Substitutions in an antibody Fv against a DUF3489 protein

The target is a DUF3489 domain-containing protein from Sphingomonas, possibly a single domain of it.

Target sequence: MTNPSTSTGTGKPTRKSKASKSPDASSRNGPADPKQPSKQDRLAAMLLRDDGATLDHMVESTGWLPHTVRAALTGLKKKGYGITSDKVDGLRTYRAVAPK

Starting antibody, numbered sequentially along each chain: VH: EVQLVESGPALVKPTQTLTLTCSFSGFSLSTSGVGVSWIRQPPGKALEWLALIYSTKYSDYITYSSSLKTRLTISKDTSKSQVVLTMTNMDPVDTATYYCARYGVDEELDIDFIDLWGRGTLVTVSS VL: QPVLTQPPSASGTPGQRVTISCSGSSSFTDDIHVSWYQQVPGTAPKLLIYGNSKRASGVPDRFSGSKSATSASLAISGLQSEDEADYYCAAASTRPDAADVFGGGTKLTVL

In silico complex, binder last:
Amino acid sequence: MTNPSTSTGTGKPTRKSKASKSPDASSRNGPADPKQPSKQDRLAAMLLRDDGATLDHMVESTGWLPHTVRAALTGLKKKGYGITSDKVDGLRTYRAVAPK
Amino acid sequence: EVQLVESGPALVKPTQTLTLTCSFSGFSLSTSGVGVSWIRQPPGKALEWLALIYSTKYSDYITYSSSLKTRLTISKDTSKSQVVLTMTNMDPVDTATYYCARYGVDEELDIDFIDLWGRGTLVTVSS
Amino acid sequence: QPVLTQPPSASGTPGQRVTISCSGSSSFTDDIHVSWYQQVPGTAPKLLIYGNSKRASGVPDRFSGSKSATSASLAISGLQSEDEADYYCAAASTRPDAADVFGGGTKLTVL
Repeated sequence: MTNPSTSTGTGKPTRKSKASKSPDASSRNGPADPKQPSKQDRLAAMLLRDDGATLDHMVESTGWLPHTVRAALTGLKKKGYGITSDKVDGLRTYRAVAPK
Repeated sequence: EVQLVESGPALVKPTQTLTLTCSFSGFSLSTSGVGVSWIRQPPGKALEWLALIYSTKYSDYITYSSSLKTRLTISKDTSKSQVVLTMTNMDPVDTATYYCARYGVDEELDIDFIDLWGRGTLVTVSS
Repeated sequence: QPVLTQPPSASGTPGQRVTISCSGSSSFTDDIHVSWYQQVPGTAPKLLIYGNSKRASGVPDRFSGSKSATSASLAISGLQSEDEADYYCAAASTRPDAADVFGGGTKLTVL
């Protein structure tokens, strides 16, 4: 199966609509077009959920390779997020606590 | 035991397309996040990274060396435990030993790194 | 592309300590991790050090690695004749068009 964040072939139909929460911000004023949350913002949102995310979930959501995802996690730590991980059902799962 | 073995032609003519296969055992591209790169080394010269494929359960994520990206295609065949590199328009300066390499992960340090290299295959492009 | 710079050569006598440097065109931030590879002539590279300072399985503890904000170093203590090889540093690139960047390599001669 392919991932929606890349230009590569197969798609989950719902991947392109993941940012359905931001449809009409553009109608109010300033932004030239409606914007999806940045990829780092999407990672933060995933990690703040109780379920957290695996590395592959983050790769699939962003289309970034693992090294780019790991660099983004370091960026979130520098912004004050508490990033932790542990194994859930044999898979390393990451979570965040928001900055104070 | 995890192994990688490169295969392909030892000699190609200028302008031909090179196809290289990395065959592996002891790990799978279909059931876990696994990364494989191709790296080349011209005789007596330094290592040059070419391309990477990272496979999840659902998709492949690929990047290429910026200077060579118009000439490169990397793909996987999970049924044959193979990664394939294609390089078009070969030139004598492309003469090199070509390696495939696998990424390992250290979960405590939260990093990935090349941990295993194939033995390499020499490709000579005739002048 | 980020450039990793190594001295083209280094030398030492048996029993000495030799250090090989690796400096980047930009600062080595915390999200950059350095690996070191040994390549005996005619063979494939072999992992020595990953994560700046972690030895790969089977690598003797006379090999060590470190990283600062400006450079990384591979140190070989108790130098032996079989340590004569090429040594490459590598780091994961944060650029979307490269996964790894290799240094130019250092040829170590054991005198």

All structures and effects described here are computed predictions, not experimental measurements.

1. Problem: Would the heavy-chain Tyr61Ser variant bind less well than the working design, here the starting antibody? Solution: Yes, it is predicted to bind far less well, and it is dropped. Tyr61, in CDR-H2, rests against target Val59, Glu60 and Gly63. Serine is probably too small to cover that patch, although no reliable pose emerges to confirm this.

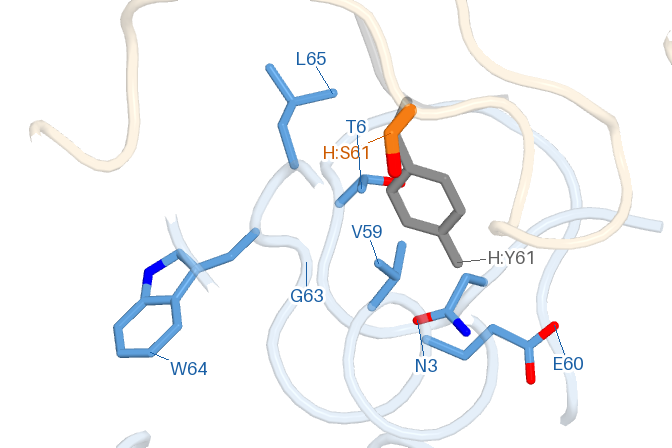
Heavy-chain Tyr61Ser near target Val59, Glu60 and Gly63, with the old side chain gray, the new one orange and target residues blue. The close-ups each come from a single predicted structure, whose polar contacts are dashed; some don't hold up in repeat predictions, and the text doesn't count them.

2. Problem: How do heavy-chain Tyr54His, Ser59Asn and Asp110Phe alter recognition of the target? Solution: Predicted recognition worsens greatly, and the working design stays. Tyr54 hydrogen-bonds to target Asp56 and touches Val59 and Pro66. Asp110, in CDR-H3, forms a salt bridge and a backbone hydrogen bond with target Arg70 and hydrogen-bonds to Tyr94. Ser59 has no stable contact. Two well-connected residues change together and the candidate's pose is uncertain, so blame cannot be divided.

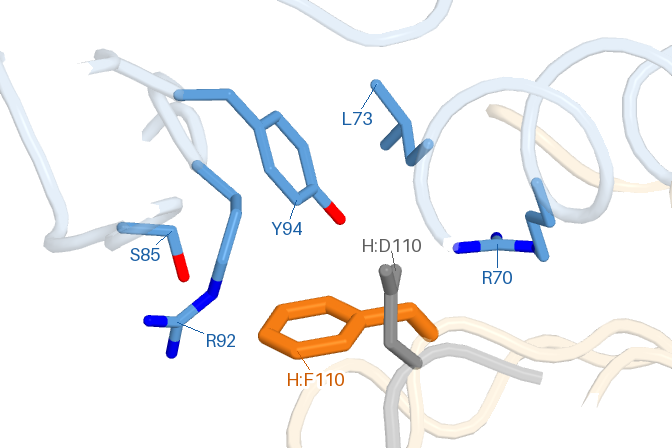
Heavy-chain Asp110Phe near target Arg70, Leu73 and Tyr94.

3. Problem: Explain what heavy-chain Asp112Glu with light-chain Arg95Ser does to binding. Solution: The pair plainly impairs predicted binding and is not kept. Glu112 preserves the salt bridge to target Arg70 and adds packing against it and Pro66, while light-chain position 95 remains marginal. The antibody shifts, however. Heavy-chain Tyr58 gains contacts with target Asp56 and His57, but Gly33, Tyr54 and Thr56 of that chain lose hydrogen bonds to target Asp56 and Glu60. Those losses may outweigh the gains.

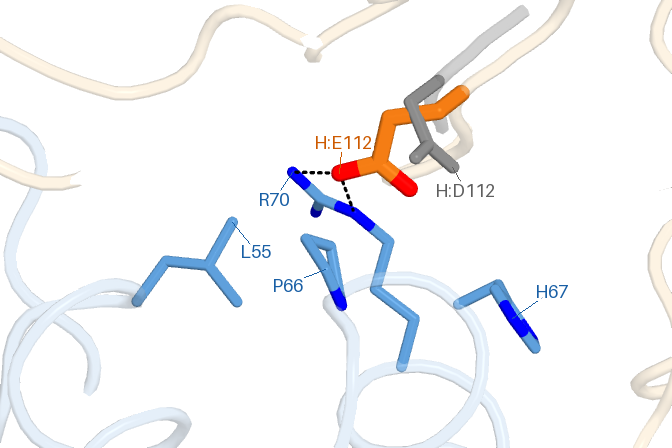
Heavy-chain Asp112Glu near target Pro66, His67 and Arg70.

4. Problem: Is heavy-chain Asp110Asn with light-chain Ala92Ile an upgrade? Solution: No, it is a large predicted downgrade and is discarded. Asparagine resembles aspartate in shape but cannot form its salt bridge to target Arg70. Isoleucine adds branched bulk in CDR-L3, where alanine only grazes target His67. Either could matter, and there is no dependable pose to inspect.

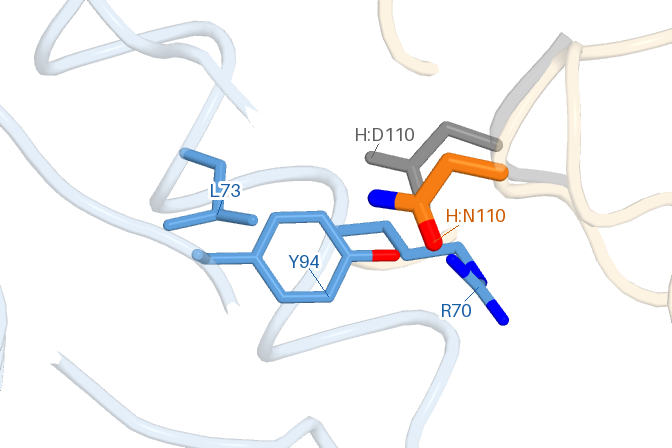
Heavy-chain Asp110Asn near target Arg70, Leu73 and Tyr94.

5. Problem: Could you advise whether heavy-chain Asp110Met weakens or strengthens the grip on the target? Solution: It greatly weakens the modelled grip, so Asp110 stays. Methionine cannot reproduce the aspartate side chain's polar bonds to target Arg70 and Tyr94, and no convincing pose is found. In this particular design, its long, flexible side chain apparently offers too little in exchange.

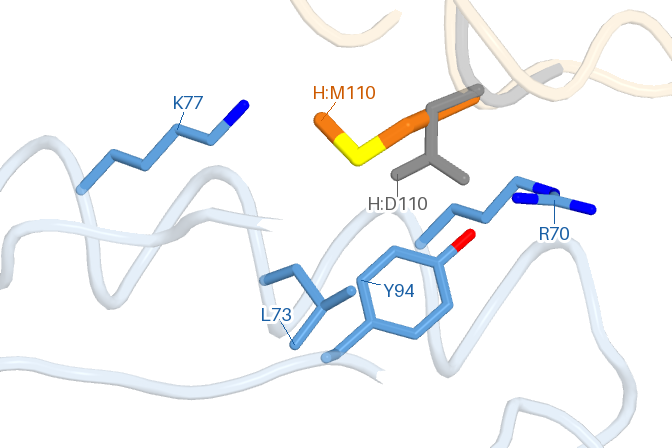
Heavy-chain Asp110Met near target Arg70, Leu73, Lys77 and Tyr94.

6. Problem: Could heavy-chain Asp110Gln with Ile111Glu weaken the interaction? Solution: Yes, it is expected to weaken it severely, and neither is adopted. The pair moves a negative charge one place along CDR-H3, from a residue paired with target Arg70 to one that only brushes it. The new acid may be badly placed to take over, but the pose is unresolved and the two effects cannot be separated.

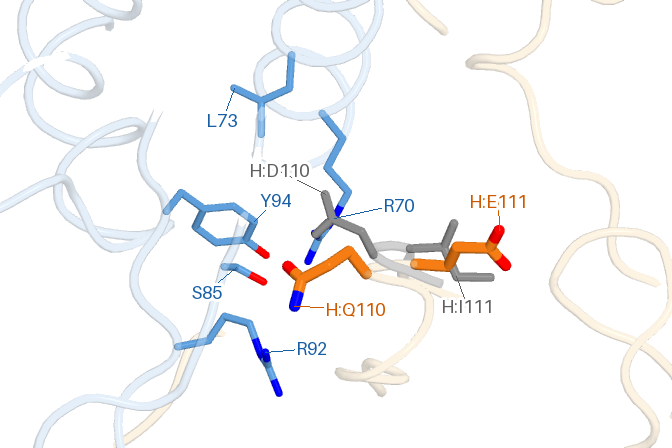
Heavy-chain Asp110Gln and Ile111Glu near target Arg70, Leu73 and Tyr94.

7. Problem: Would the heavy-chain Thr56Arg and Asp60His variant bind less well than the working design? Solution: Yes, far less well in the prediction, so it is set aside. Thr56 fits against target Asp56 and Glu60 and hydrogen-bonds to the latter, while heavy-chain Asp60 has no lasting contact. Arginine complements these acids in charge but may be too long for the space. With two substitutions and no trustworthy pose, that remains a guess.

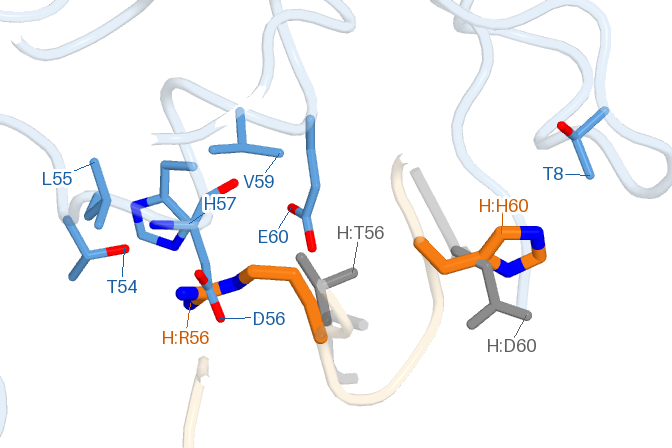
Heavy-chain Thr56Arg and Asp60His near target Asp56, Val59 and Glu60.

8. Problem: How does heavy-chain Ile111Asp alter recognition? Solution: Modelled recognition worsens sharply, and Ile111 stays. Isoleucine hardly meets target Arg70, so its contacts do not explain the result, and the candidate has no reliable pose. This hydrophobic residue may support the shape of CDR-H3, a role an acid would fill poorly. That would also fit Ile111Glu in candidate 6.

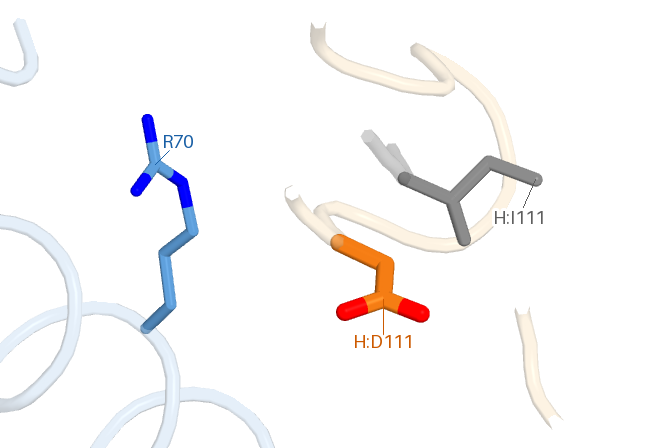
Heavy-chain Ile111Asp near target Arg70.

9. Problem: Explain what heavy-chain Gly35Met does to binding. Solution: It plainly enhances predicted binding, and this candidate becomes the working design. Glycine in CDR-H1 makes no stable contact, whereas methionine reaches target Pro66, probably filling a gap beside that nonpolar ring. As the pose adjusts, heavy-chain Tyr54 gains packing against target Asp56 and heavy-chain Asp112 against target Arg70. Heavy-chain Gly33 gives up its backbone hydrogen bond to target Asp56.

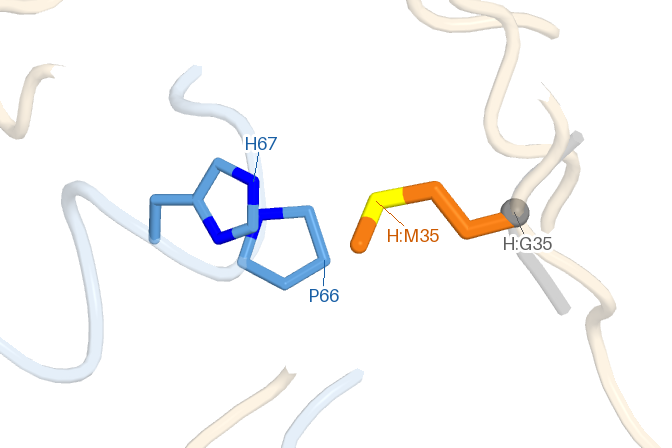
Heavy-chain Gly35Met near target Pro66 and His67.

10. Problem: Is heavy-chain Asp112Leu with light-chain Asp31Glu and Thr94Gln an upgrade? Solution: No, it is a steep computed downgrade and is not carried forward. Leu112 touches target Pro66, His67 and Arg70 but cannot keep the Arg70 salt bridge. Gln94 loses threonine's backbone hydrogen bond to target Thr68 and its contact with Ala71. Glu31 gains a salt bridge to target Lys78 in the shifted pose, apparently too little to compensate.

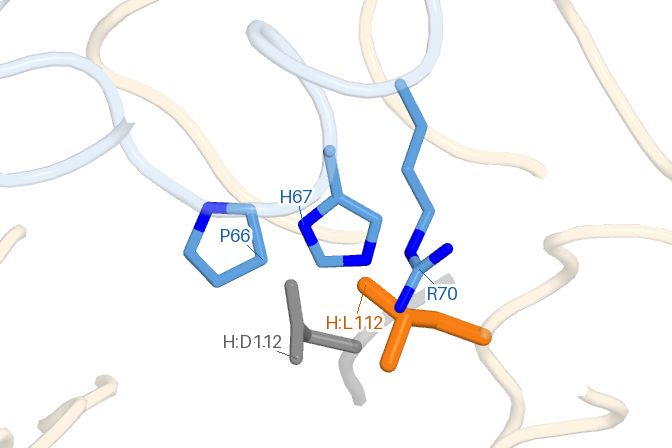
Heavy-chain Asp112Leu near target Pro66, His67 and Arg70.

11. Problem: Does light-chain Ala98Glu weaken or strengthen the grip? Solution: Neither: the predicted grip is essentially unchanged, and Ala98 stays. Position 98 goes from no stable contact to a backbone hydrogen bond with target His67, and heavy-chain Ser32 gains a hydrogen bond to target Asp56. The shifted pose also loses some packing against target Asp56, Arg70 and Ala71, so gains and losses may cancel.

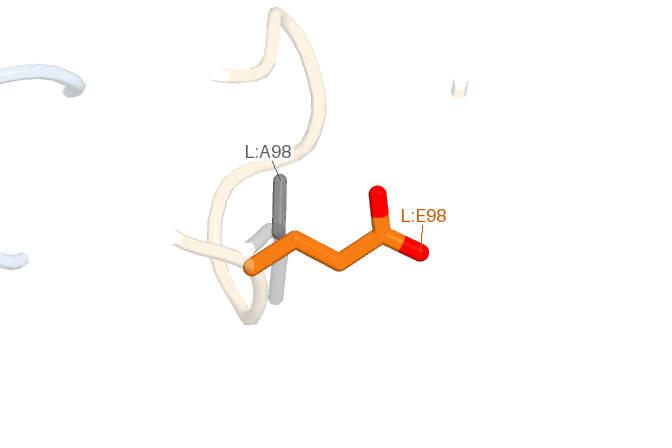
Light-chain Ala98Glu, with no target residue close enough to be drawn.

12. Problem: Could heavy-chain Ser59Lys with light-chain Ala92Phe weaken the interaction? Solution: Unlikely; it is predicted to plainly strengthen it, and both join the working design. Heavy-chain position 59 has no stable target contact before or after. Light-chain position 92 lies against target His67 in both designs, and an aromatic ring could cover more of it. Still, the pose moves and the contact partners stay the same, so neither substitution can take sole credit.

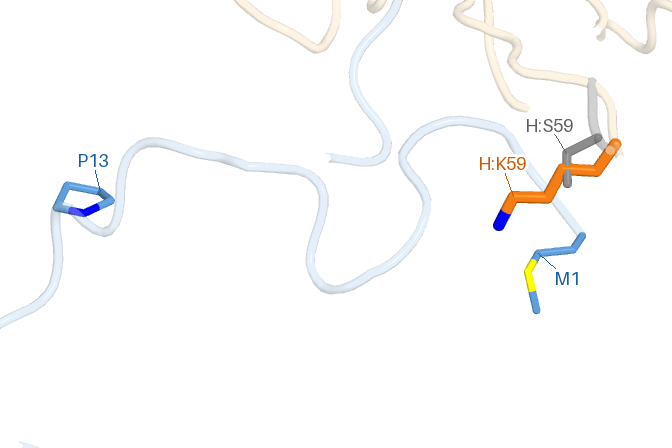
Heavy-chain Ser59Lys near target Met1 and Pro13.

13. Problem: Would the variant with heavy-chain Tyr58Ser and Asp110Leu and light-chain Ile32Thr bind less well than the working design? Solution: No, it is predicted to bind plainly better, and all three are kept. Ser58 replaces packing against target Glu60 with a hydrogen bond. Leu110 trades the bonds to target Arg70 and Tyr94 for hydrophobic contact with Leu73. Light-chain position 32 still has no stable contact. In the shifted pose, heavy-chain Glu107 bonds to target Tyr94, heavy-chain Val105 meets target Arg70, and light-chain Asp31 leaves target Ala71 and Thr74 to pair with Lys78. Asp110 is therefore replaceable here, perhaps because neighbours take over its partners, though no substitution is tested alone.

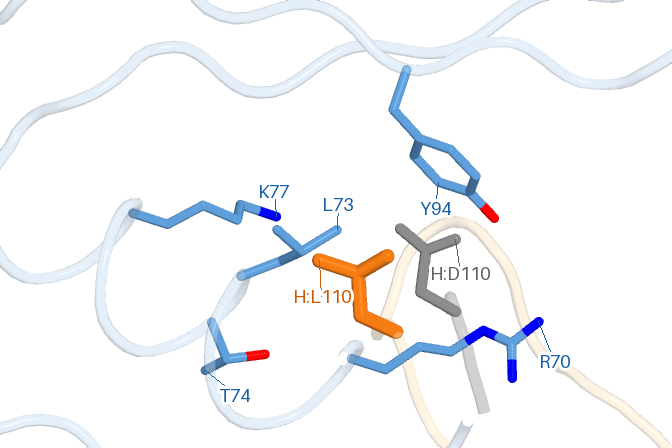
Heavy-chain Asp110Leu near target Arg70, Leu73 and Tyr94.

14. Problem: How do heavy-chain Tyr54Trp, Tyr61Pro and Glu107Asp alter recognition? Solution: Predicted recognition becomes far worse, and the working design stands. Trp54 touches target Leu55 and Pro66 but loses Val59 and the hydrogen bond to Asp56. Pro61 keeps only target Val59, giving up Glu60, Gly63 and Leu65. Nearby, heavy-chain Thr56 loses its bond to target Glu60. Asp107 preserves the contacts with target Arg92 and Tyr94, so the damage probably lies in CDR-H2.

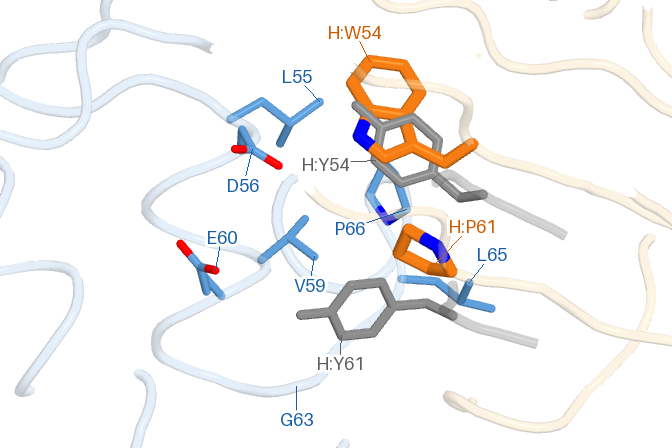
Heavy-chain Tyr54Trp and Tyr61Pro near target Asp56, Val59, Glu60, Leu65 and Pro66.

15. Problem: Explain what heavy-chain Leu52Pro, Val105Ile and Asp112Asn do to binding. Solution: They severely impair computed binding and are dropped. Asn112 reduces the salt bridge with target Arg70 to a hydrogen bond, and Ile105 scarcely touches that arginine, unlike valine. Pro52 still meets target Leu65, and heavy-chain Met35 now does too, but heavy-chain Tyr61 and Thr63 lose it. Both the lost charge and a backbone constrained by proline are plausible causes.

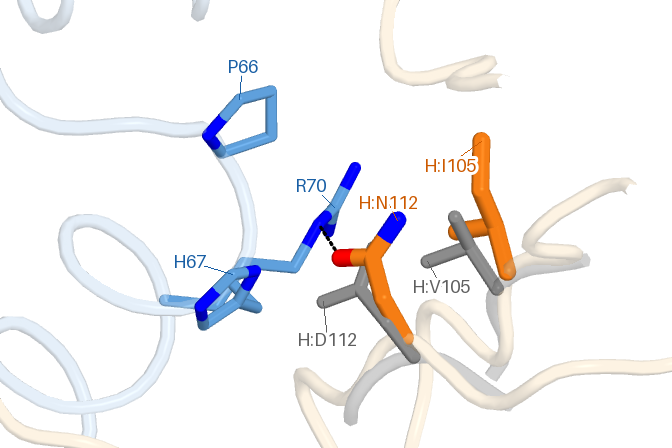
Heavy-chain Asp112Asn and Val105Ile near target Pro66, His67 and Arg70.

16. Problem: Is light-chain Phe92His an upgrade? Solution: No, it is more of a predicted sidegrade, and Phe92 stays. Both rings lie against target His67, with no other change in contacts. The site seems to accept a flat ring whether it is nonpolar or polar.

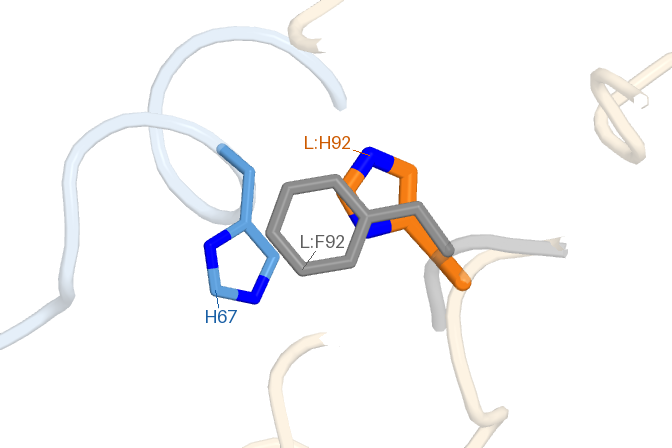
Light-chain Phe92His near target His67.

17. Problem: Could you advise whether light-chain Arg95Asp weakens or strengthens the grip? Solution: Neither: the modelled grip is about the same, and Arg95 remains. Arginine only skims target His67 and Thr68, and aspartate makes no lasting contact in the shifted pose. Since reversing the charge matters so little, this side chain probably contributes little to the interface.

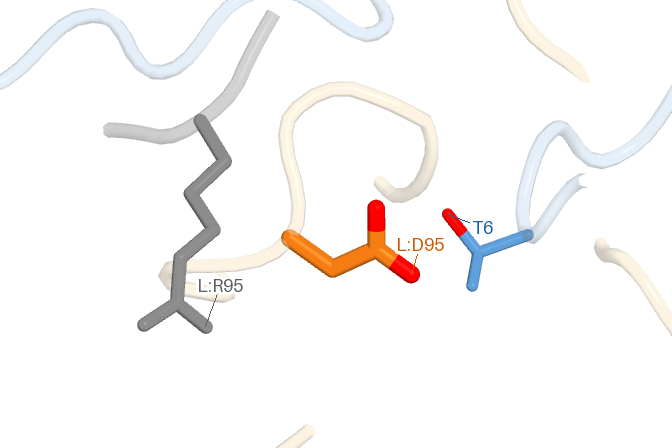
Light-chain Arg95Asp near target Thr6.

18. Problem: Could heavy-chain Val105Ala with light-chain Ala98Glu weaken the interaction? Solution: Unlikely; it is expected to stay similar, and the working design is retained. Ala105 loses most of valine's contact with target Arg70, while Glu98 again makes a backbone hydrogen bond to target His67. The pose shifts, and light-chain Thr94 loses target Ala71. As Ala98Glu alone was neutral in an earlier design, the valine contact is probably a minor one.

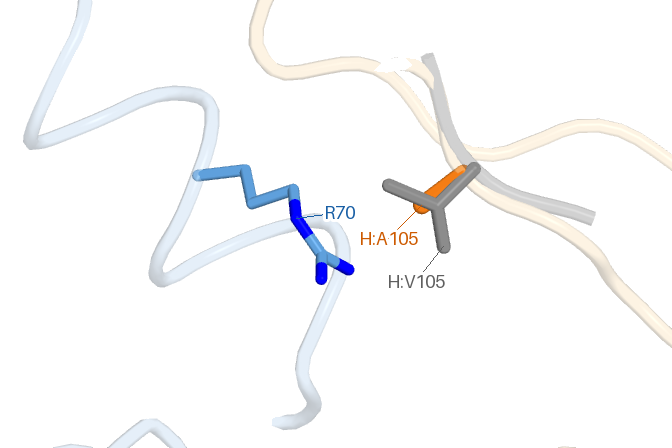
Heavy-chain Val105Ala near target Arg70.

The best design overall is candidate 13, which has a confidently modelled interface and is predicted to bind far better than the start. It carries heavy-chain Gly35Met, Tyr58Ser, Ser59Lys and Asp110Leu, with light-chain Ile32Thr and Ala92Phe.

Final sequence: VH: EVQLVESGPALVKPTQTLTLTCSFSGFSLSTSGVMVSWIRQPPGKALEWLALIYSTKSKDYITYSSSLKTRLTISKDTSKSQVVLTMTNMDPVDTATYYCARYGVDEELLIDFIDLWGRGTLVTVSS VL: QPVLTQPPSASGTPGQRVTISCSGSSSFTDDTHVSWYQQVPGTAPKLLIYGNSKRASGVPDRFSGSKSATSASLAISGLQSEDEADYYCAAFSTRPDAADVFGGGTKLTVL

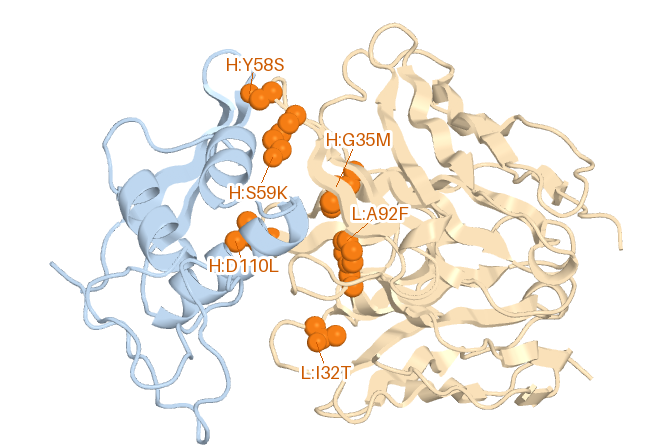
The final complex, with the target pale blue, the antibody pale orange and side chains that differ from the start as orange spheres.

What does this target want from a binder? The predictions favor hydroxyl-bearing side chains at heavy-chain 54, 56 and 58 to hydrogen-bond with target Asp56 and Glu60. They favor broad cover of target Val59, Leu65 and Pro66 by heavy-chain Tyr54, Tyr61, Leu52 and Met35, the last being the only gain traced to a single substitution. Target His67 accepts phenylalanine or histidine at light-chain 92, while light-chain Ser93 and Thr94 make backbone hydrogen bonds with target His67 and Thr68.

The target's basic residues are met by acids: Arg70 by heavy-chain Asp112, Arg92 by heavy-chain Glu107, and Lys78 by light-chain Asp30 and Asp31. Heavy-chain 110 works as aspartate beside target Arg70 or, with the accompanying substitutions, as leucine against target Leu73.

The predictions argue against shrinking heavy-chain Tyr61, putting an acid at heavy-chain 111, or placing methionine at heavy-chain 110 in the starting design. Replacing heavy-chain Tyr54, Thr56 or Asp112, or adding proline to CDR-H2, also fares poorly, though only tested in combinations. The substitutions tried at light-chain 95 and 98 offer no predicted gain.